# Mutations in an antibody Fv against a Streptosporangiales anti-sigma factor antagonist

Target, the anti-sigma factor antagonist: MPSLTFSSQHLPGVTVIAVAGTIDTTTAHLLDDYIRRTCHHGDHIVLDLSEVPYMRGSALHVLLQTHLATQRDGAALHLASLQPGPARLLRVTEVEGMLNVHQGVEQAIRAALQAARPSPVGGPVS

Starting Fv, numbered sequentially along each chain: VH: QVQLVQSGAEVKKPGASVKVSCKGSGYNFTKYIIHWVRQAPGQRLEWIGEIIPVVSDAKYNQKFKGRVTLTVDISASTAYMELSSLRSEDTAVYYCARQLILKNIGFDIWGQGTLVTVSS VL: DVVMTQSPLSLPVTPGEPASISCRSSQSLLYRFGGFLLNWYLQKPGQSPQLLIYGLSNRASGVPDRFSGSGSGTDFTLKISRVEAEDVGVYYCMQSRYSPFTFGQGTKVEIK

Here is the predicted structure of the unmutated complex.
Amino acid sequence: MPSLTFSSQHLPGVTVIAVAGTIDTTTAHLLDDYIRRTCHHGDHIVLDLSEVPYMRGSALHVLLQTHLATQRDGAALHLASLQPGPARLLRVTEVEGMLNVHQGVEQAIRAALQAARPSPVGGPVS
Amino acid sequence: QVQLVQSGAEVKKPGASVKVSCKGSGYNFTKYIIHWVRQAPGQRLEWIGEIIPVVSDAKYNQKFKGRVTLTVDISASTAYMELSSLRSEDTAVYYCARQLILKNIGFDIWGQGTLVTVSS
Amino acid sequence: DVVMTQSPLSLPVTPGEPASISCRSSQSLLYRFGGFLLNWYLQKPGQSPQLLIYGLSNRASGVPDRFSGSGSGTDFTLKISRVEAEDVGVYYCMQSRYSPFTFGQGTKVEIK
Repeated sequence: MPSLTFSSQHLPGVTVIAVAGTIDTTTAHLLDDYIRRTCHHGDHIVLDLSEVPYMRGSALHVLLQTHLATQRDGAALHLASLQPGPARLLRVTEVEGMLNVHQGVEQAIRAALQAARPSPVGGPVS
Repeated sequence: QVQLVQSGAEVKKPGASVKVSCKGSGYNFTKYIIHWVRQAPGQRLEWIGEIIPVVSDAKYNQKFKGRVTLTVDISASTAYMELSSLRSEDTAVYYCARQLILKNIGFDIWGQGTLVTVSS
Repeated sequence: DVVMTQSPLSLPVTPGEPASISCRSSQSLLYRFGGFLLNWYLQKPGQSPQLLIYGLSNRASGVPDRFSGSGSGTDFTLKISRVEAEDVGVYYCMQSRYSPFTFGQGTKVEIK
């Protein structure tokens, strides 16, 4: 059985997904399926990758397609806590500059929550 | 300067195929989606499809699926659109355009267009 | 497919006067946080399209501030506060919320 596991937490306008294990040709569809089932429509997505020691090129397909689909919903995908191997993969393929990459999960969550705030429509004072 | 330069005009007979090239220069080619759009005489613009160069992922308008193939050659900073089984209604100007992957700012740079004429 | 309907299809204008182009979508283009995936392009005579407005109301680089976009739900407007001679051409709205991406019929703006 493939060893890729997930857990999630829902915040206002944001779904945080912790991913653990290897993302390769045999497991990449599990990540794609989990995101589609778990994220509320139009949510910003934070992927905590701190427990992902290894990624292959098939991960790039899922990450880029998720990024673009999330943009079409008016939200954003955020990657956080890349390990050295996955970070190197994104860097040498130049995909790192195409995605919203954060050093830590807390920074990614703050960015996502800020972006999830509705545009102000005329508050009483400000 | 940032530009997309397309291959020259083509005249084809019905049933033939055409392959149009689109070369990007002055920017990092892999940071952008390449879209293809056509405009038949007197008609509105029509989206054909898109390709993500770094992973060679293409998506197509269902209207053209089966007849169109999008490819890239990253080392040449060039995208290609091949349209097969040409019909007279495929006579149009074909454009490529780029879209930044990181942030959607629309199709900010377009090629000059390639006229494809299908006549017997 | 999302149908985009523009009006008017022909818009003769006098330089210095305002102009307004309407675009209606067959489905809502609203995304959750107050934006729309609606773009405006200008195709000047003999040229390829050029981006004017993206994401409803953001002007593309180099686009003069006399151009503005607005709208809600399914109804969108491009305004030109004072038309100049260089503004002639065909204006297209485009939605990119739903695949396939679709364009309006175009509005031909020309000087009287």

All structures and binding effects here are predicted by computation rather than measured experimentally.

## Light-chain arginine 97 to glutamate

With the starting Fv as the template, mutating light-chain arginine 97 to glutamate is predicted to be strongly deleterious. Arg97 forms a salt bridge with target Asp73 and hydrogen-bonds to target His41 and the Arg72 backbone. The variant cannot be placed reliably on the target, plausibly because reversing the charge turns attraction to Asp73 into repulsion.

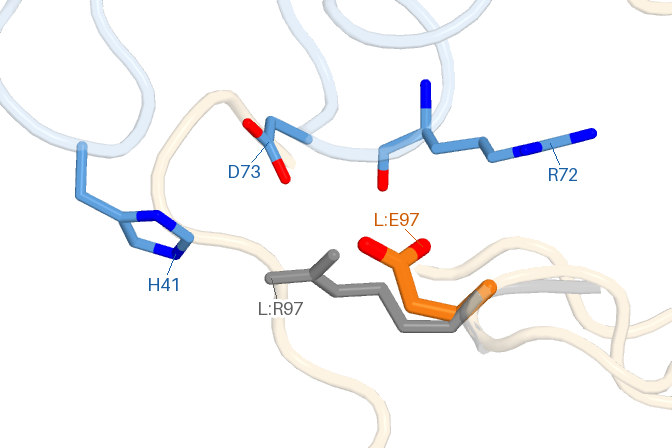
Light-chain Arg97 (gray) and Glu97 (orange) are overlaid in the template's pose, with target His41, Arg72 and Asp73 in blue. Each close-up shows one of several predicted models, with close polar atoms joined by dashes; only those that persist from model to model count as bonds in the text.

## Heavy-chain aspartate 57 to serine

Changing heavy-chain aspartate 57 to serine is predicted to diminish binding sharply. Asp57 hydrogen-bonds to His61 and Gln65, one turn apart on a target helix. Serine, shorter and uncharged, probably cannot engage both, although the variant yields no dependable binding geometry to inspect.

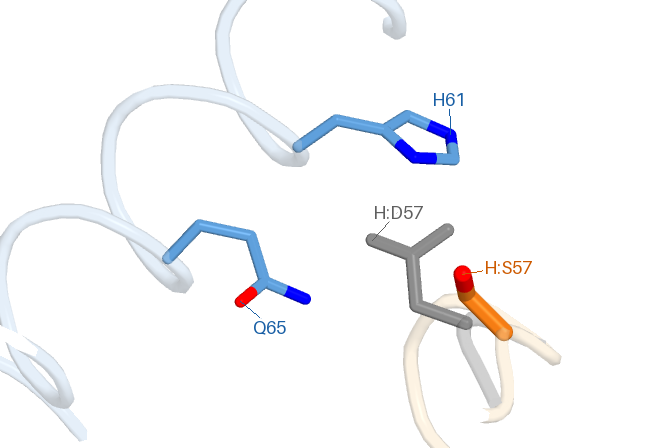
Heavy-chain aspartate 57 to serine, overlaid in the template's pose beside target His61 and Gln65.

## Heavy-chain isoleucine 33 to threonine

Heavy-chain isoleucine 33 to threonine is predicted to be highly deleterious. Ile33 rests against target Leu68, whereas the variant's placement is uncertain. The smaller, more polar threonine presumably makes a poor partner for leucine.

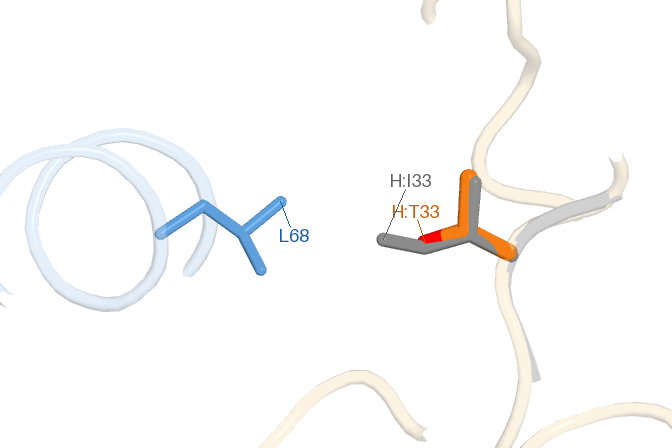
Heavy-chain isoleucine 33 to threonine, overlaid in the template's pose beside target Leu68.

## Heavy-chain threonine 30 to asparagine

The mutation of heavy-chain threonine 30 to asparagine is predicted to be neutral. Thr30 hydrogen-bonds to target Glu94, while Asn30 only grazes Glu94 and Met98. Either that bond contributes little, or new light-chain contacts with target Ser119 and Pro124 compensate. The template keeps threonine.

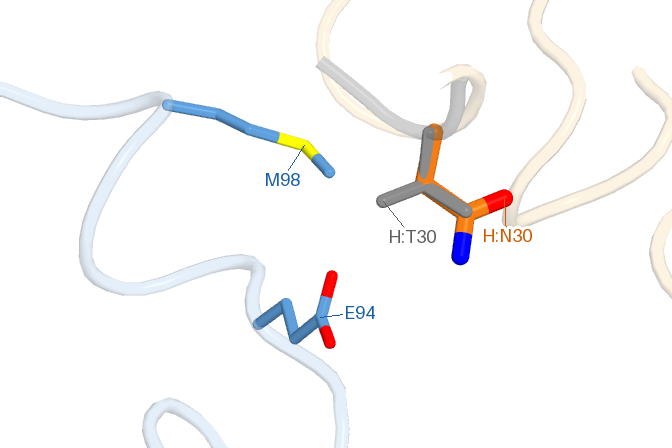
Heavy-chain threonine 30 to asparagine, with target Glu94 and Met98.

## Light-chain serine 99 to leucine

Mutating light-chain serine 99 to leucine is predicted to boost binding, and this variant becomes the template. Ser99 has no consistent target contact, but Leu99 lies against target Arg72, whose aliphatic stem can accommodate a nonpolar neighbor. Heavy-chain Ile52 also gains contact with target Leu64. The added packing appears to outweigh a lost salt bridge between heavy-chain Glu50 and target Arg72.

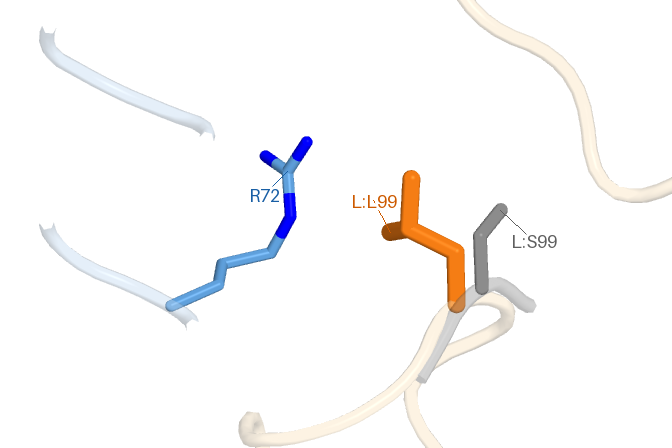
Light-chain serine 99 to leucine, with target Arg72.

## Heavy-chain glutamate 50 to threonine

Binding is predicted to diminish greatly on changing heavy-chain glutamate 50 to threonine. In this template Glu50 only brushes target Leu68 and Arg72, so direct contacts do not explain why the variant lacks a reliable binding mode. Glutamate may offset nearby positive charge or support the antibody's loops.

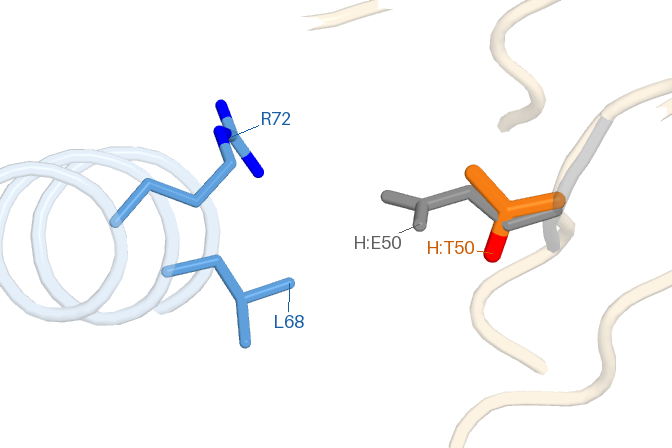
Heavy-chain glutamate 50 to threonine, overlaid in the template's pose beside target Leu68 and Arg72.

## Light-chain tyrosine 31 to threonine

Light-chain tyrosine 31 to threonine is predicted to be strongly beneficial and joins the template. Both side chains sit against target Asp73 and Gly74, while neighboring light-chain Arg32 gains contact with target Gly42. A compact residue may let the loop settle more closely, but this modest contact change does not fully explain so large an effect.

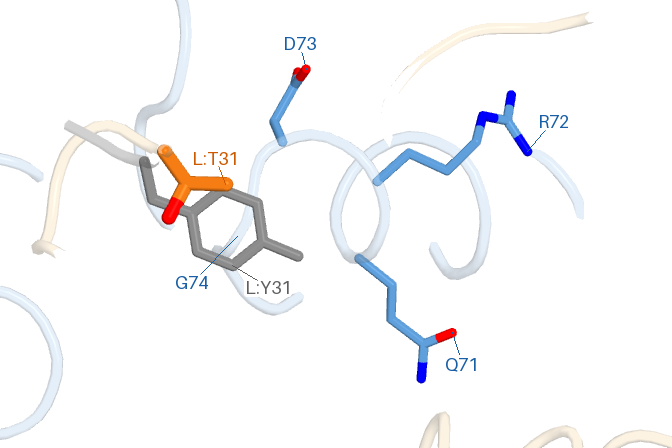
Light-chain tyrosine 31 to threonine, with target Gln71 through Gly74.

## Heavy-chain isoleucine 101 to valine

A neutral effect is predicted for heavy-chain isoleucine 101 to valine, so isoleucine stays. Both residues touch target Met98 and hydrogen-bond through their backbone to target His67 and Gln71. Isoleucine's extra carbon seems dispensable.

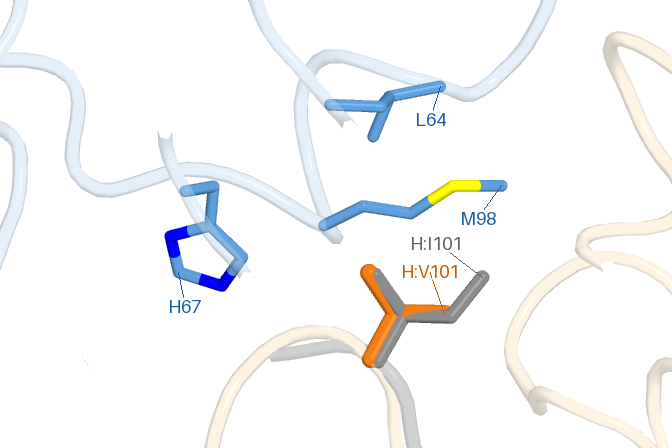
Heavy-chain isoleucine 101 to valine, with target Leu64, His67 and Met98.

## Light-chain arginine 97 to tyrosine

Changing light-chain arginine 97 to tyrosine is predicted to diminish binding severely. Tyrosine lies against target Arg72 and Asp73, but supplies neither the hydrogen bond to the Arg72 backbone nor the salt bridge to Asp73. New contacts elsewhere, including heavy-chain Asn104 with target Gln71, apparently cannot replace these polar interactions.

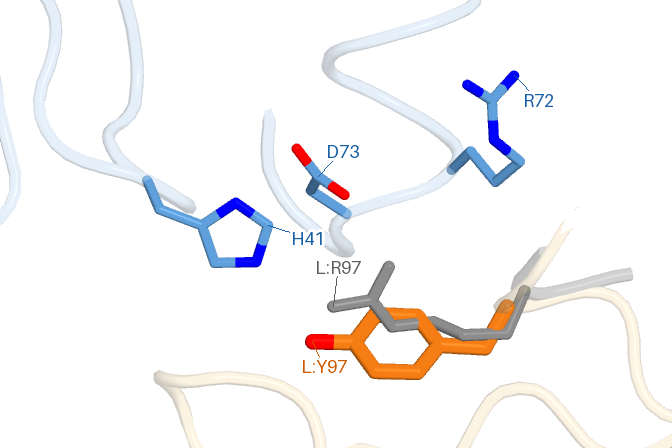
Light-chain arginine 97 to tyrosine, with target His41, Arg72 and Asp73.

## Heavy-chain isoleucine 101 to tyrosine

Heavy-chain isoleucine 101 to tyrosine is predicted to be strongly deleterious. Tyr101 contacts target Leu64, His67 and Met98 and hydrogen-bonds to the Leu64 backbone, but its own backbone loses the bond to His67. Heavy-chain Thr30 and Ile52 and light-chain Leu99 also lose their respective contacts with target Glu94, Leu64 and Arg72. The bulky ring probably shifts the interface, at a cost that new light-chain contacts near the target's C-terminus do not repay.

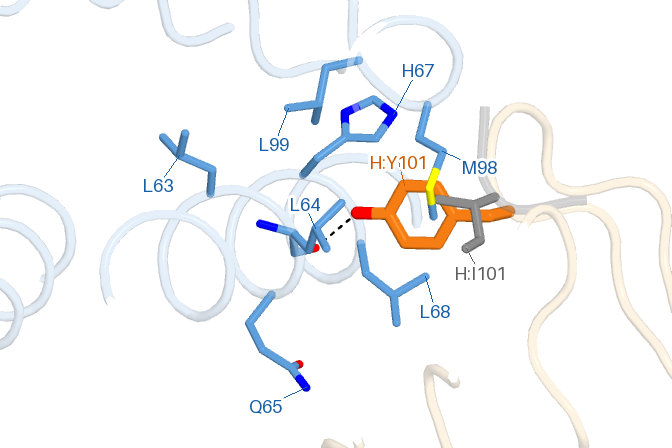
Heavy-chain isoleucine 101 to tyrosine, among target residues including Leu64, His67 and Met98.

## Light-chain arginine 97 to asparagine

Mutating light-chain arginine 97 to asparagine is predicted to be deleterious. Asn97 scarcely reaches target Arg72, losing the hydrogen bond to its backbone and the salt bridge to target Asp73. The penalty is milder than with glutamate or tyrosine, perhaps because asparagine brings neither a repelling charge nor a bulky ring.

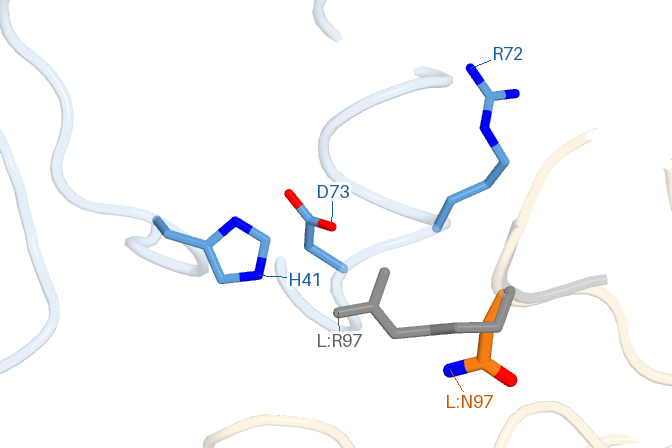
Light-chain arginine 97 to asparagine, with target His41, Arg72 and Asp73.

## Heavy-chain leucine 102 to lysine

Heavy-chain leucine 102 to lysine is predicted to boost binding and is carried into the template. Lys102 retains the backbone hydrogen bonds to target His67 and Gln71 and the contact with Met98. Where leucine leans against target Leu99, lysine hydrogen-bonds to that residue's backbone. The gain likely comes from combining a nonpolar stem with a hydrogen-bond donor at the tip.

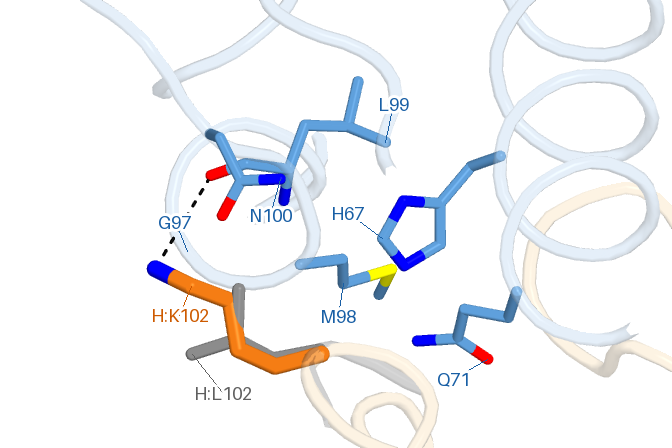
Heavy-chain leucine 102 to lysine, with target His67, Gln71, Met98 and Leu99.

## Light-chain leucine 99 to serine

Reverting light-chain leucine 99 to serine is predicted to diminish binding. Its contact with target Arg72 disappears, and heavy-chain Glu50 regains its salt bridge to that arginine. Packing again seems the more valuable arrangement, and leucine remains.

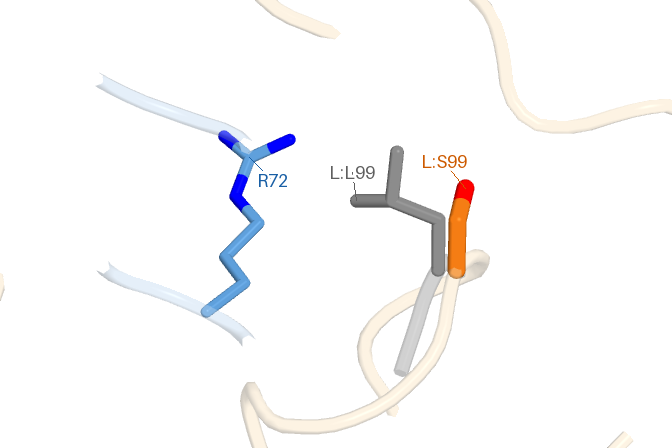
Light-chain leucine 99 to serine, with target Arg72.

## Light-chain phenylalanine 36 to leucine

For light-chain phenylalanine 36 to leucine, the predicted effect is neutral, leaving the template unchanged. Phe36 makes only glancing contact with target Val125, and leucine has no persistent target partner. The ring appears to add little.

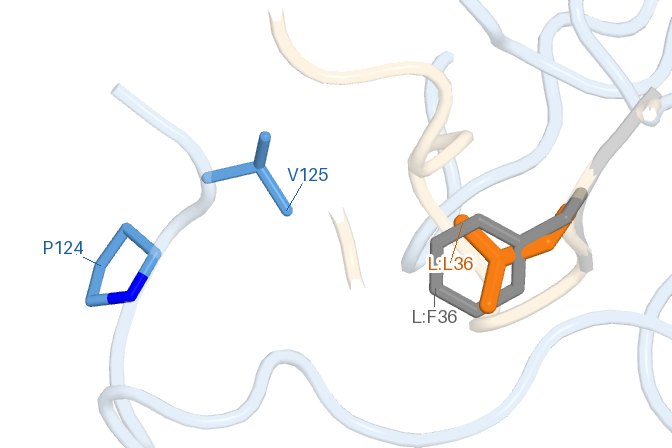
Light-chain phenylalanine 36 to leucine, with target Pro124 and Val125.

## Light-chain serine 96 to glycine

Light-chain serine 96 to glycine is predicted to be neutral and is not retained. Each residue has only marginal contact with target Arg72, suggesting that removing the side chain takes little from the interface.

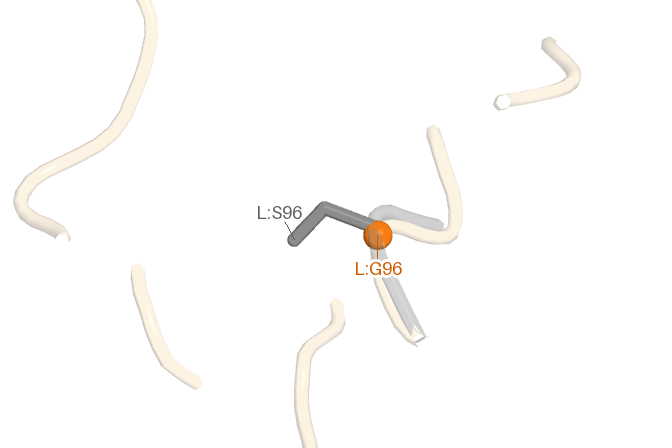
Light-chain serine 96 to glycine, with no target residue near enough to be drawn.

## Heavy-chain lysine 102 to arginine

Changing heavy-chain lysine 102 to arginine is predicted to be neutral, so the template keeps lysine. Arginine preserves lysine's contacts and adds a hydrogen bond to target Asn100, without evident advantage. Either long, basic side chain seems sufficient to reach the target's Leu99 backbone.

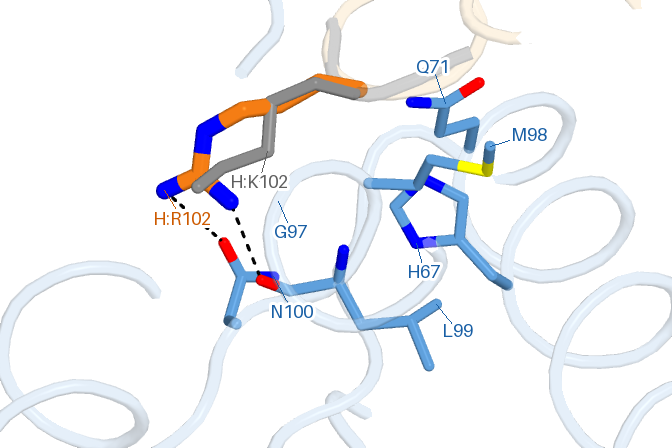
Heavy-chain lysine 102 to arginine, with target His67, Gln71, Met98, Leu99 and Asn100.

## The combined mutations

The best design carries light-chain serine 99 to leucine, light-chain tyrosine 31 to threonine and heavy-chain leucine 102 to lysine. Together they are predicted to boost binding greatly over the starting Fv, with a confidently modelled interface.

Final Fv: VH: QVQLVQSGAEVKKPGASVKVSCKGSGYNFTKYIIHWVRQAPGQRLEWIGEIIPVVSDAKYNQKFKGRVTLTVDISASTAYMELSSLRSEDTAVYYCARQLIKKNIGFDIWGQGTLVTVSS VL: DVVMTQSPLSLPVTPGEPASISCRSSQSLLTRFGGFLLNWYLQKPGQSPQLLIYGLSNRASGVPDRFSGSGSGTDFTLKISRVEAEDVGVYYCMQSRYLPFTFGQGTKVEIK

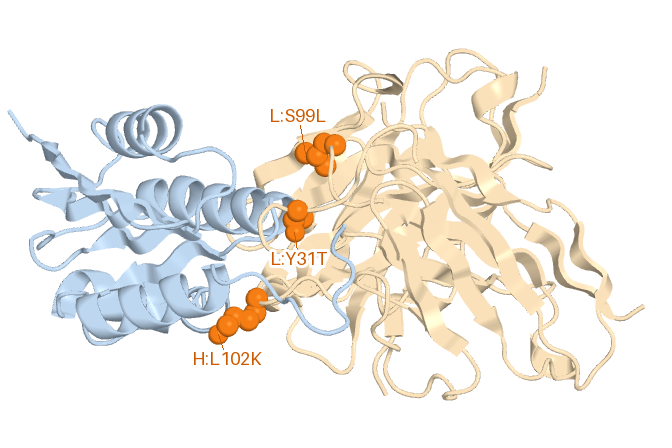
The final complex, with the target pale blue, the Fv pale orange and the mutated side chains as orange spheres.

On the heavy chain, the predictions favor hydrophobic Ile33 against target Leu68, Asp57 bonded to target His61 and Gln65, and Glu50 despite its sparse contacts. Heavy-chain positions 101 and 102 hold target His67 and Gln71 through their backbone, with isoleucine or valine suiting the first and lysine or arginine the second. Heavy-chain Ile52, Val54 and Val55 add nonpolar contacts, though no variant tests them.

On the light chain, the predictions favor compact Thr31 beside target Asp73 and Gly74, positively charged Arg97 paired with Asp73, and nonpolar Leu99 against target Arg72. Light-chain positions 36 and 96, like heavy-chain position 30, tolerate the substitutions tried.

The mutations to avoid, by these predictions, are those that remove the positive charge at light-chain position 97, put tyrosine at light-chain position 31 or heavy-chain position 101, or shorten heavy-chain Ile33, Glu50 or Asp57 to a small hydroxyl-bearing residue.